Side-chain changes in a nanobody modelled against HMGB1

A loop histidine, able to hydrogen-bond and to pack through its ring, was the most distinctive residue of the site examined on high mobility group protein B1 (HMGB1). Hydrophobic and charged side chains lined the helices on either side.

Target sequence: MGKGDRKKPRGKMSSYAFFVQTCREEHKKRHPDASVNFSEFSKKCSERWKTMSAKEKGKFEDMAKADKARYEREMKTYIPPKGETKKKFKDPNAPKRPPSAFFLFCSEYRPKIKGEHPGLSIGDVAKKLGEMWNNTAADDKQPYERKAAKLKGKYEKDTAAYRL

Starting nanobody sequence: QVQLQESGGGLVQPGGSLRLSCAASGDIKRIGFVGWYRQSPGKQRELVATIFSASSTNHVYSVKGRFTISRENAKNAWYLQMNSLKPEDTGVYYCHANRIRFPSSWGQGTQVTVSS

Predicted starting complex, target first:
């Protein structure tokens, strides 16, 4: 236990993170003295994950669900040190970072794409949104750019006041 | 506003082909992506294919390699080429245009019937 600090709960792990942990343990057993090429290892894990059946992935999804419950339970009793955890707990009174013009565009169109194409991955949807934005005429980008600039100005004002 | 008019439906025997067309008029410059949907008897309307840009399309569901969505460059028309048609492809086919900063638009639909 830290010096008067309560133990901070370990962050949540995704189903893929549990899978990667398993892959790492298997690799360690087979090659206990070998160095790990993280790029090649990560690629192999990703390829293996993509080929796994829904049943096989389900085990890791159950692990992630259980870990989420563990994290939520531990966070209920965690009392962060004063002044140290504003960044971690995101002080509800702290000004929020303003969205970019592209982010505002995506916020409008992501639900439309997901609604019509539920089978597209998060990455595929992001790629489509990027393509749409790049092909959007300057006149049609301008409302998003103006809104982003307005929110940035508000953020800068609010941040100055918050620091006082 | 954007108006969409589908055409090219009809009655065809199994194994046959049809080419559906979707013609757009009005404010077409803001069309962001176009999709084809179908509603089979007794089922909900379902996505068939979408074209997001000249180089980006998505074909889904039971149309593996039989259907191809495309667009004609320099024109306001989109197509669905349907080959190797099966009775289960029977339904009303709709064109859907999603517009940048404007509400999406649907066409009125064109009937496709695949029957011996």
């Amino acid at each position: 236990m830290g010096k008067g600090d309560r133990k901070k709960p370990r962050g949540k792990m995704s189903s893929y993170a549990f899978f990667v942990q398993t892959c790492r343990e298997e690799h360690k057993k087979r090659h206990p003295d070998a160095s790990v090429n993280f790029s090649e290892f990560s690629k192999k894990c990703s390829e293996r994950w993509k080929t796994m059946s829904a049943k096989e992935k389900g085990k890791f999804e159950d692990m992630a669900k259980a870990d989420k419950a563990r994290y939520e339970r531990e966070m209920k009793t965690y009392i962060p040190p004063k002044g140290e955890t504003k960044k971690k707990f995101k002080d509800p009174n702290a000004p929020k970072r303003p969205p970019s013009a592209f982010f505002l565009f995506c916020s409008e169109y992501r639900p439309k794409i997901k609604g019509e194409h539920p089978g597209l991955s998060i990455g595929d949807v992001a790629k489509k949104l990027g393509e749409m934005w790049n092909n959007t005429a300057a006149d049609d980008k301008q409302p998003y750019e103006r809104k982003a600039a307005k929110l940035k100005g508000k953020y800068e004002k609010d941040t100055a006041a918050y620091r006082l | 506003q954007v108006q969409l008019q589908e055409s090219g439906g009809g009655l065809v025997q199994p194994g046959g082909s049809l080419r559906l067309s979707c013609a757009a008029s009005g404010d077409i410059k803001r069309i962001g992506f176009v999709g084809w949907y179908r509603q089979s008897p007794g089922k909900q309307r379902e996505l068939v294919a979408t074209i997001f840009s000249a180089s980006s399309t998505n074909h889904v569901y039971s149309v593996k390699g039989r259907f191809t969505i495309s667009r004609e460059n320099a024109k306001n028309a989109w197509y669905l080429q349907m080959n190797s048609l099966k009775p289960e492809d029977t339904g009303v086919y709709y064109c859907h245009a999603n517009r940048i900063r404007f509400p999406s638009s649907w066409g009125q639909g064109t009937q496709v019937t695949v029957s011996s």

All structures and outcomes were computed, not measured, with each effect inferred by comparing predicted interfaces. Each candidate was made from the parent, meaning the best design up to that point, and compared with it. Every change was in the nanobody, whose residues were numbered sequentially along the chain rather than by an antibody scheme.

The first candidate combined N98F and R101F, replacing a polar and a charged residue in CDR3 with aromatic rings. The starting design had no reliable position on the target, so neither old residue had known contacts. The pair was likely a setback for predicted binding. The candidate also lacked a dependable pose, leaving no contacts to explain the result.

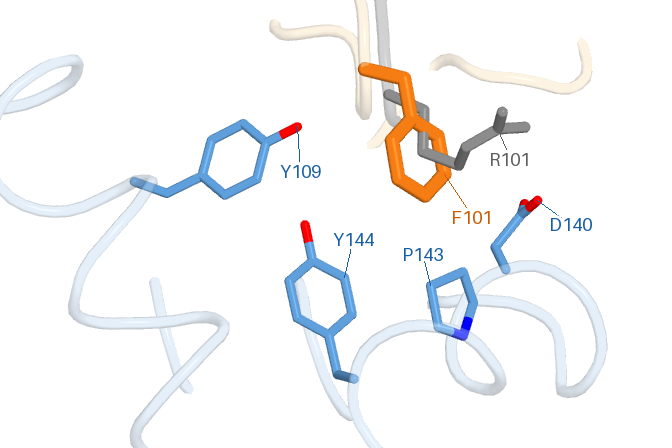
R101F near target Y109, D140, P143 and Y144, with the parent overlaid on the candidate's pose (old side chain gray, new orange, target residues blue). In every panel, a dashed line is a polar contact in that particular model; only those that persist from model to model count as bonds in the text.

R101F was then tested alone, removing the charge of the same unplaced arginine. This variant was predicted to be a weaker binder than the parent. Its placement remained uncertain, but the phenylalanine was evidently unfavorable even without N98F.

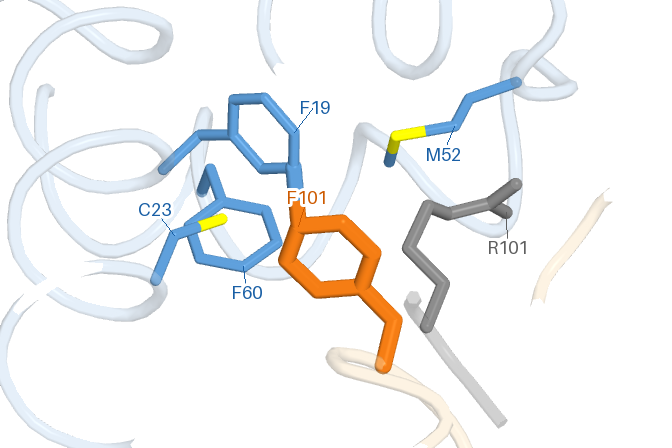
R101F near target F19, C23, M52 and F60, with the parent overlaid on the candidate's pose.

F52M exchanged a CDR2 ring with no assignable partners for a flexible hydrophobic chain. Modelled binding was weaker than the parent's. Neither design settled on the target, so the cause was unclear.

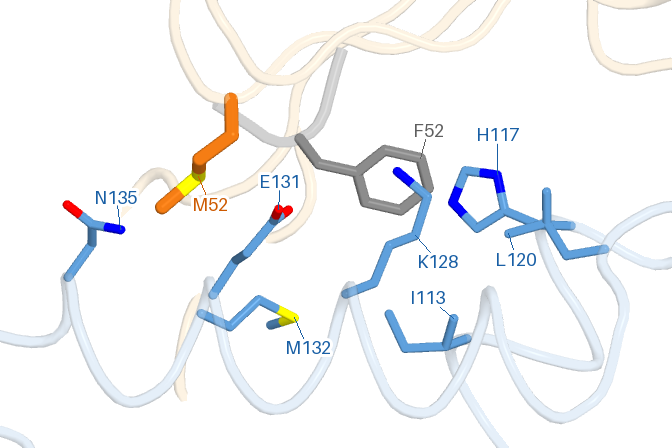
F52M near target I113, H117, L120 and K128.

S56T added a methyl group in CDR2, while R99S shortened and neutralized a CDR3 side chain; neither position had established contacts. In our computational screen, the pair was predicted to weaken binding. No trustworthy pose emerged, and the two effects could not be separated.

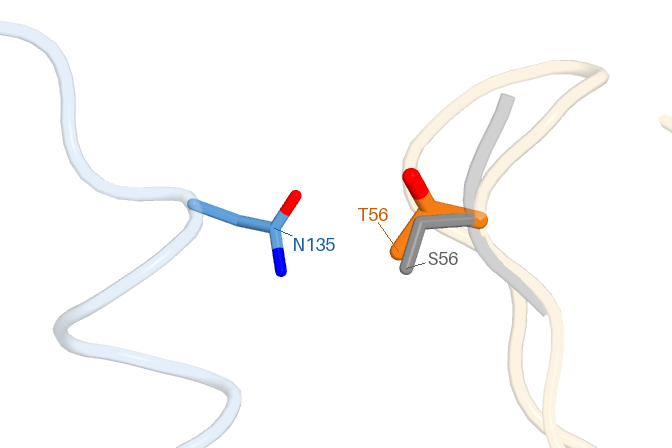
S56T near target N135, with the parent overlaid on the candidate's pose.

R30K kept the positive charge of a CDR1 arginine whose partners were undefined. Predicted affinity after the change was reduced. There was again no reliable complex, although the result suggested that charge alone did not make the two residues equivalent.

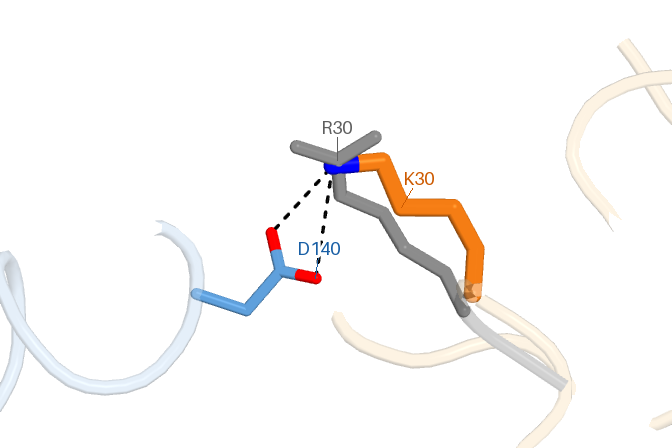
R30K near target D140, with the parent overlaid on the candidate's pose.

G32K gave a CDR1 glycine a long, charged side chain and was paired with N98F in CDR3. Neither old residue had known contacts. The combination was likely an improvement in predicted binding and became the parent. A credible pose now appeared. Binder K32 lay against target M132 and T136 and hydrogen-bonded to T136 and the backbone of N135, while binder F98 rested on target Y109 and K112. Lysine's hydrocarbon stem and polar tip plausibly suited that mixed surface, and phenylalanine offered a broad face for packing. Neither change was tested alone, so the credit was shared.

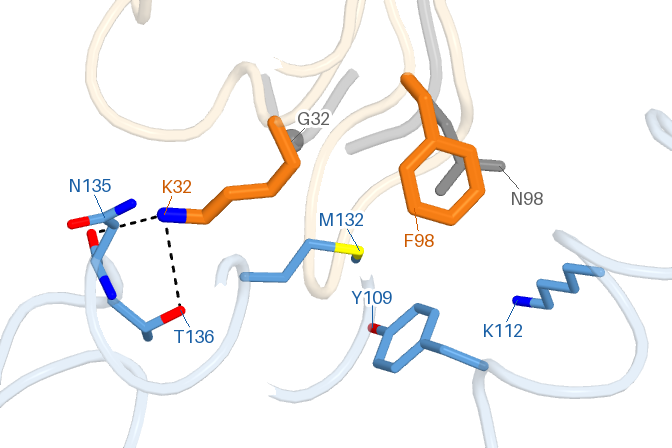
N98F and G32K with target Y109, K112, M132, N135 and T136.

F52L replaced the CDR2 ring, which in the new parent packed against target I113, H117 and K128. The leucine variant was expected to bind more weakly than the parent. The pose became uncertain, perhaps because a branched chain could not reproduce the ring's flat contact.

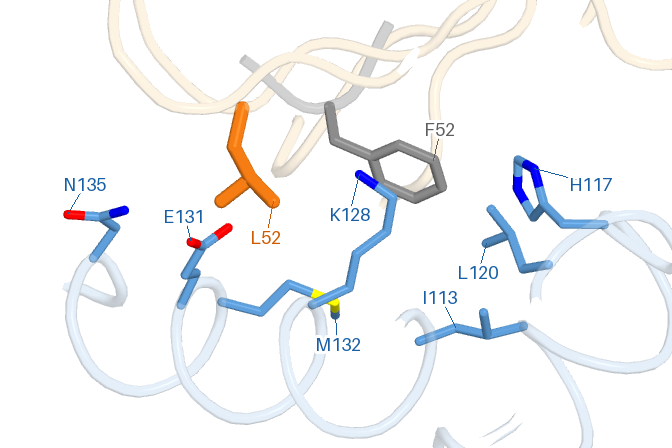
F52L near target I113, H117, L120 and K128.

R30K was next combined with F33V, both in CDR1. Binder R30 had formed a salt bridge with target D140, and F33 had contacted target I113, H117 and M132. Computed binding was far weaker than the parent's, and no dependable pose survived. Lysine may have paired less well with the aspartate, or valine may have been too short for the patch.

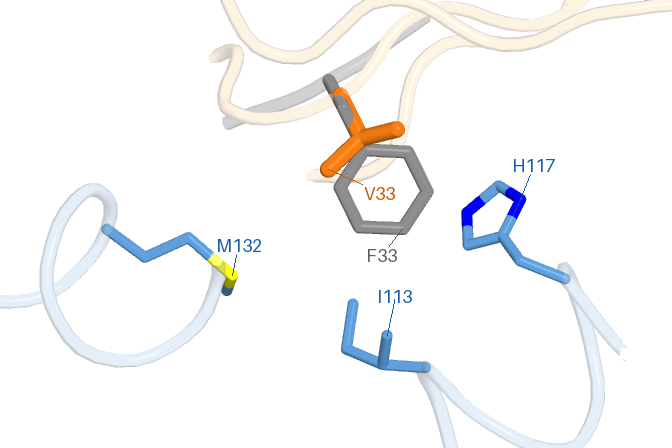
F33V near target I113, H117 and M132.

F33Y added a hydroxyl to the same ring and came with R101Y. Binder R101 had made a salt bridge with target D140, packed against P143 and hydrogen-bonded through its backbone to Y109. The pair was predicted to weaken binding, and the placement became unreliable. Tyrosine could not supply the salt bridge, a possible cause consistent with R101F, although F33Y may also have contributed.

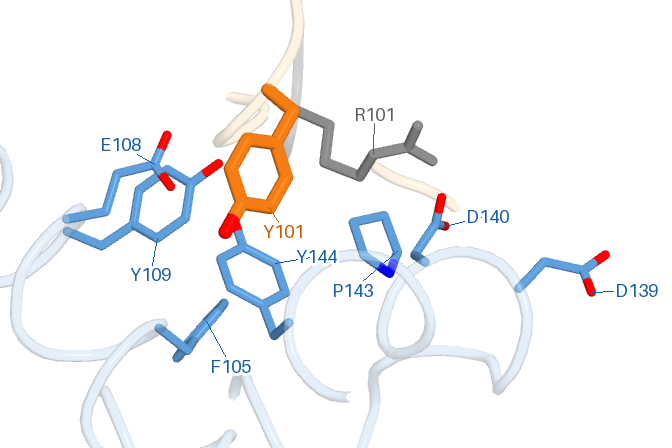
R101Y near target Y109, D140, P143 and Y144, with the candidate overlaid on the parent's pose.

N58T put a branched side chain in place of a CDR2 asparagine that lay against target L120. Predicted affinity was greatly reduced, and the pose was lost. That modest contact did not readily explain so large an effect; the loop's shape may have depended on the asparagine.

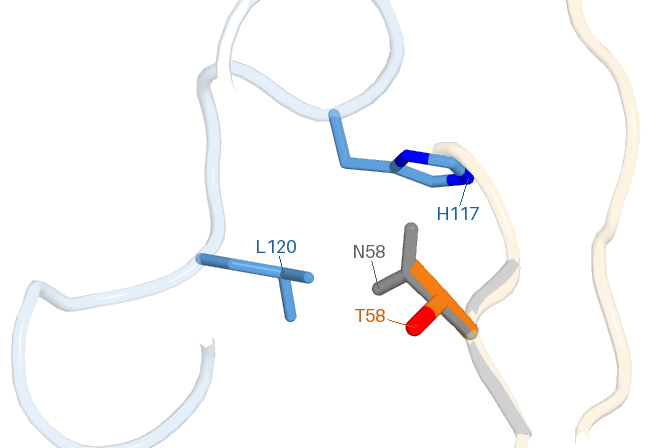
N58T near target H117 and L120, with the candidate overlaid on the parent's pose.

F52Y and S53G altered neighboring CDR2 positions. Binder F52 had contacted target I113, H117 and K128, whereas S53 only grazed target E131. Together they were likely a major setback for modelled binding. The candidate had no settled placement, possibly because the hydroxyl fitted poorly or the glycine loosened the loop.

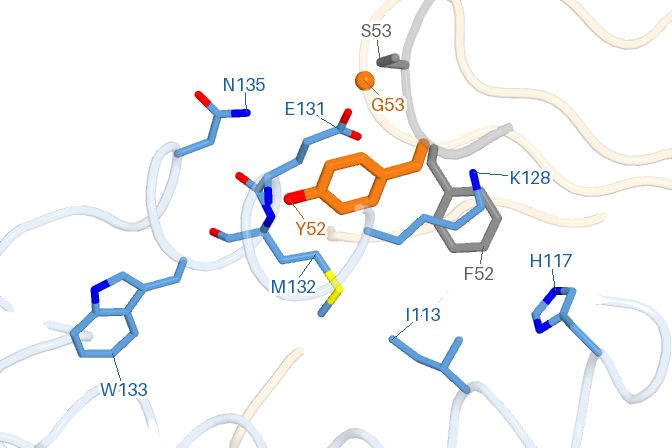
F52Y and S53G near target I113, H117, K128 and E131, with the candidate overlaid on the parent's pose.

K32R enlarged the CDR1 side chain that met target M132, N135 and T136. It was joined by I100K in CDR3, where the isoleucine had nestled against target F105, Y109, T136 and D140. This variant was predicted to be a much weaker binder than the parent and had no reliable pose. A charge beside the two aromatic rings was plausibly costly, though the arginine may also have disturbed the lysine's hydrogen bonds.

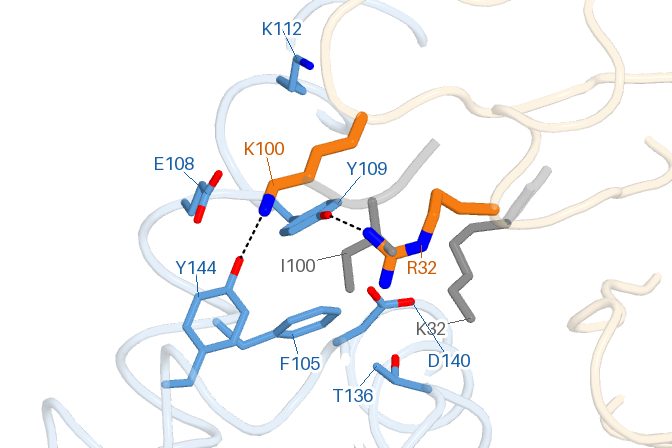
I100K and K32R, with target F105, Y109, T136 and D140 among the residues drawn.

F33L substituted an aliphatic side chain for the CDR1 ring on target I113, H117 and M132. Modelled binding was far weaker than the parent's. The complex became uncertain, suggesting that hydrophobicity alone was insufficient at this position.

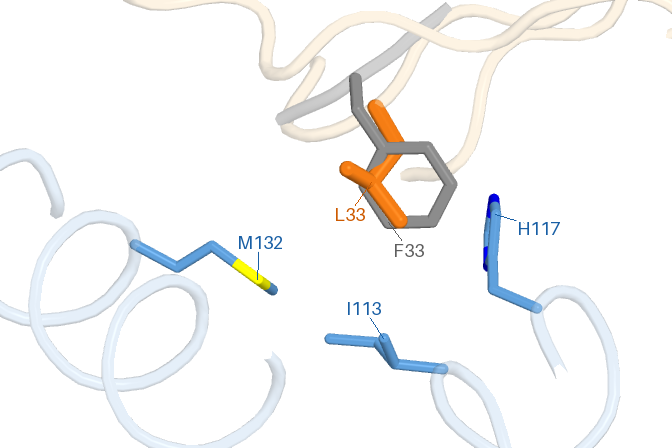
F33L near target I113, H117 and M132, with the candidate overlaid on the parent's pose.

S53L placed a larger, nonpolar residue at the CDR2 serine that had just brushed target E131. It was predicted to strengthen binding greatly and was carried forward. The leucine itself made no consistent target contact, but the pose shifted. Binder A54 now packed against target E131 and N135, and S55 hydrogen-bonded to E131. Binder K32 lost its packing on target T136, and the hydrogen bonds from binder Y37 to target E116 and binder S56 to target K128 disappeared. The benefit was probably indirect, arising from how the loop sat on the helix.

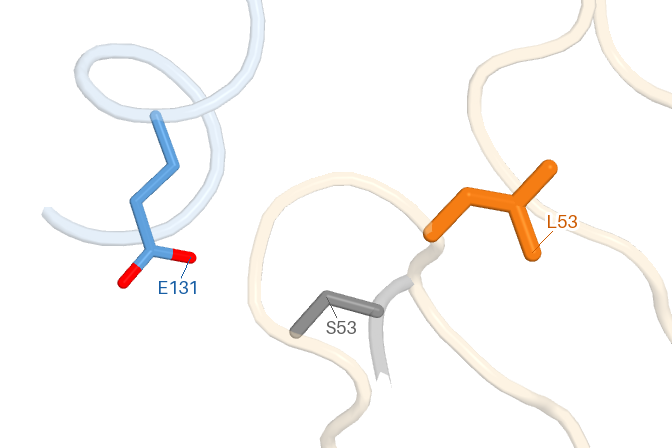
S53L near target E131.

F52Y was then tested alone on this parent, in which the phenylalanine touched target H117, L120 and K128. Predicted affinity was sharply reduced. The tyrosine hydrogen-bonded to target H117, and binder Y37 regained its bond to target E116. However, position 52 no longer packed on target L120, nor did binder H59, and binder S55 and T57 lost hydrogen bonds to target E131 and K128, respectively. Accommodating the hydroxyl seemed to cost more than the new bonds returned.

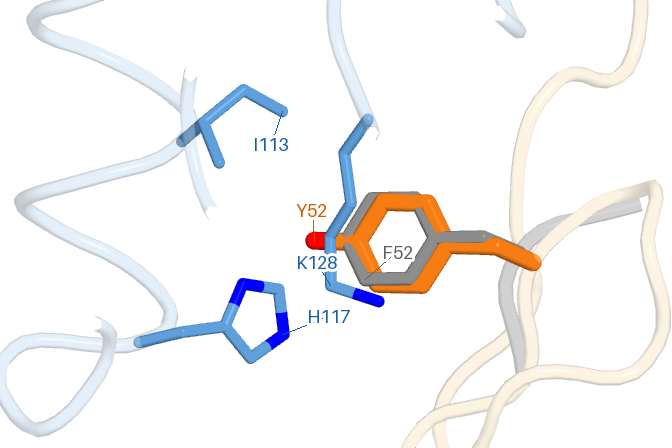
F52Y near target I113, H117 and K128, with the parent overlaid on the candidate's pose.

F52S removed that ring altogether, and I100M replaced the CDR3 isoleucine lying against target F105, Y109 and T136. The pair was likely a large setback for computed binding, with no credible pose remaining. Losing the ring fitted the earlier results at position 52, but the flexible methionine may also have packed less snugly.

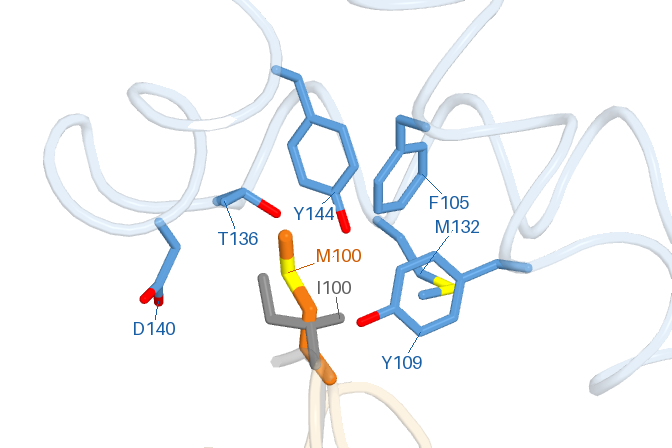
I100M near target F105, Y109 and T136.

F33I introduced a branched aliphatic residue where the CDR1 phenylalanine now contacted target I113 and H117. This variant was predicted to bind more strongly than the parent and was retained. The isoleucine made only glancing contact with target I113 and M132. Binder F52 regained target I113, H59 hydrogen-bonded to target K128, and Y37 bonded again to target E116, while binder F98 left target K112. Isoleucine may have let its neighbors settle more closely. Size alone could not explain this, since leucine had fared poorly, as had valine alongside R30K. Both were tested before S53L, so either side-chain shape or the shifted pose could have mattered.

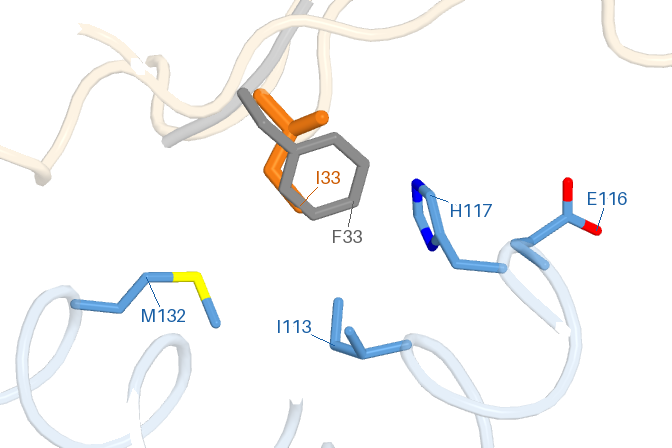
F33I near target I113, E116, H117 and M132.

That candidate was the best design overall. It carried G32K, F33I, S53L and N98F, had a confidently modelled interface, and was predicted to bind far better than the start.

Final nanobody sequence: QVQLQESGGGLVQPGGSLRLSCAASGDIKRIKIVGWYRQSPGKQRELVATIFLASSTNHVYSVKGRFTISRENAKNAWYLQMNSLKPEDTGVYYCHAFRIRFPSSWGQGTQVTVSS

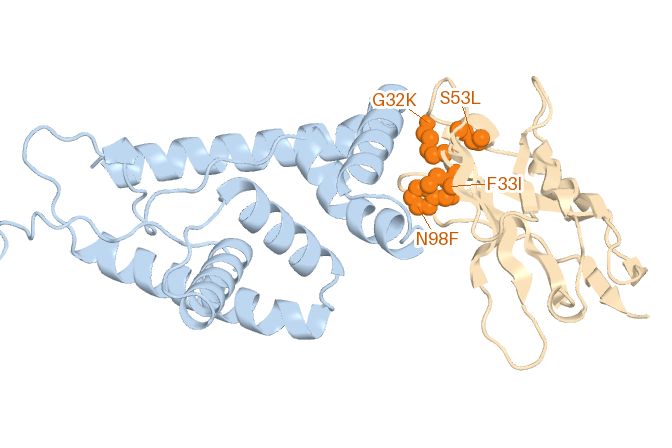
The final complex, with the target pale blue, the nanobody pale orange and side chains differing from the start shown as orange spheres.

Overall, the predictions favored a binder that surrounded target H117. Phenylalanine at binder position 52 covered this histidine along with I113, L120 and K128, while binder T50 hydrogen-bonded to it and Y61 packed against it. Binder Y37 and H59 added hydrogen bonds to target E116 and K128. The target's aromatic patch suited hydrophobic partners, with binder F98 on Y109 and I100 on F105 and Y109. Target D140 took salt bridges from arginines at binder positions 30 and 101, and a lysine at 32 reached target M132 and the N135 backbone. Leucine at 53 and then isoleucine at 33 were favored despite little direct contact.

The predictions argued against replacing binder F52, even with tyrosine, and against exchanging either of those arginines, threonine at 58, or leucine at 33 in the earlier pose. Lysine and methionine at 100 were also disfavored, though each was tested only alongside another change.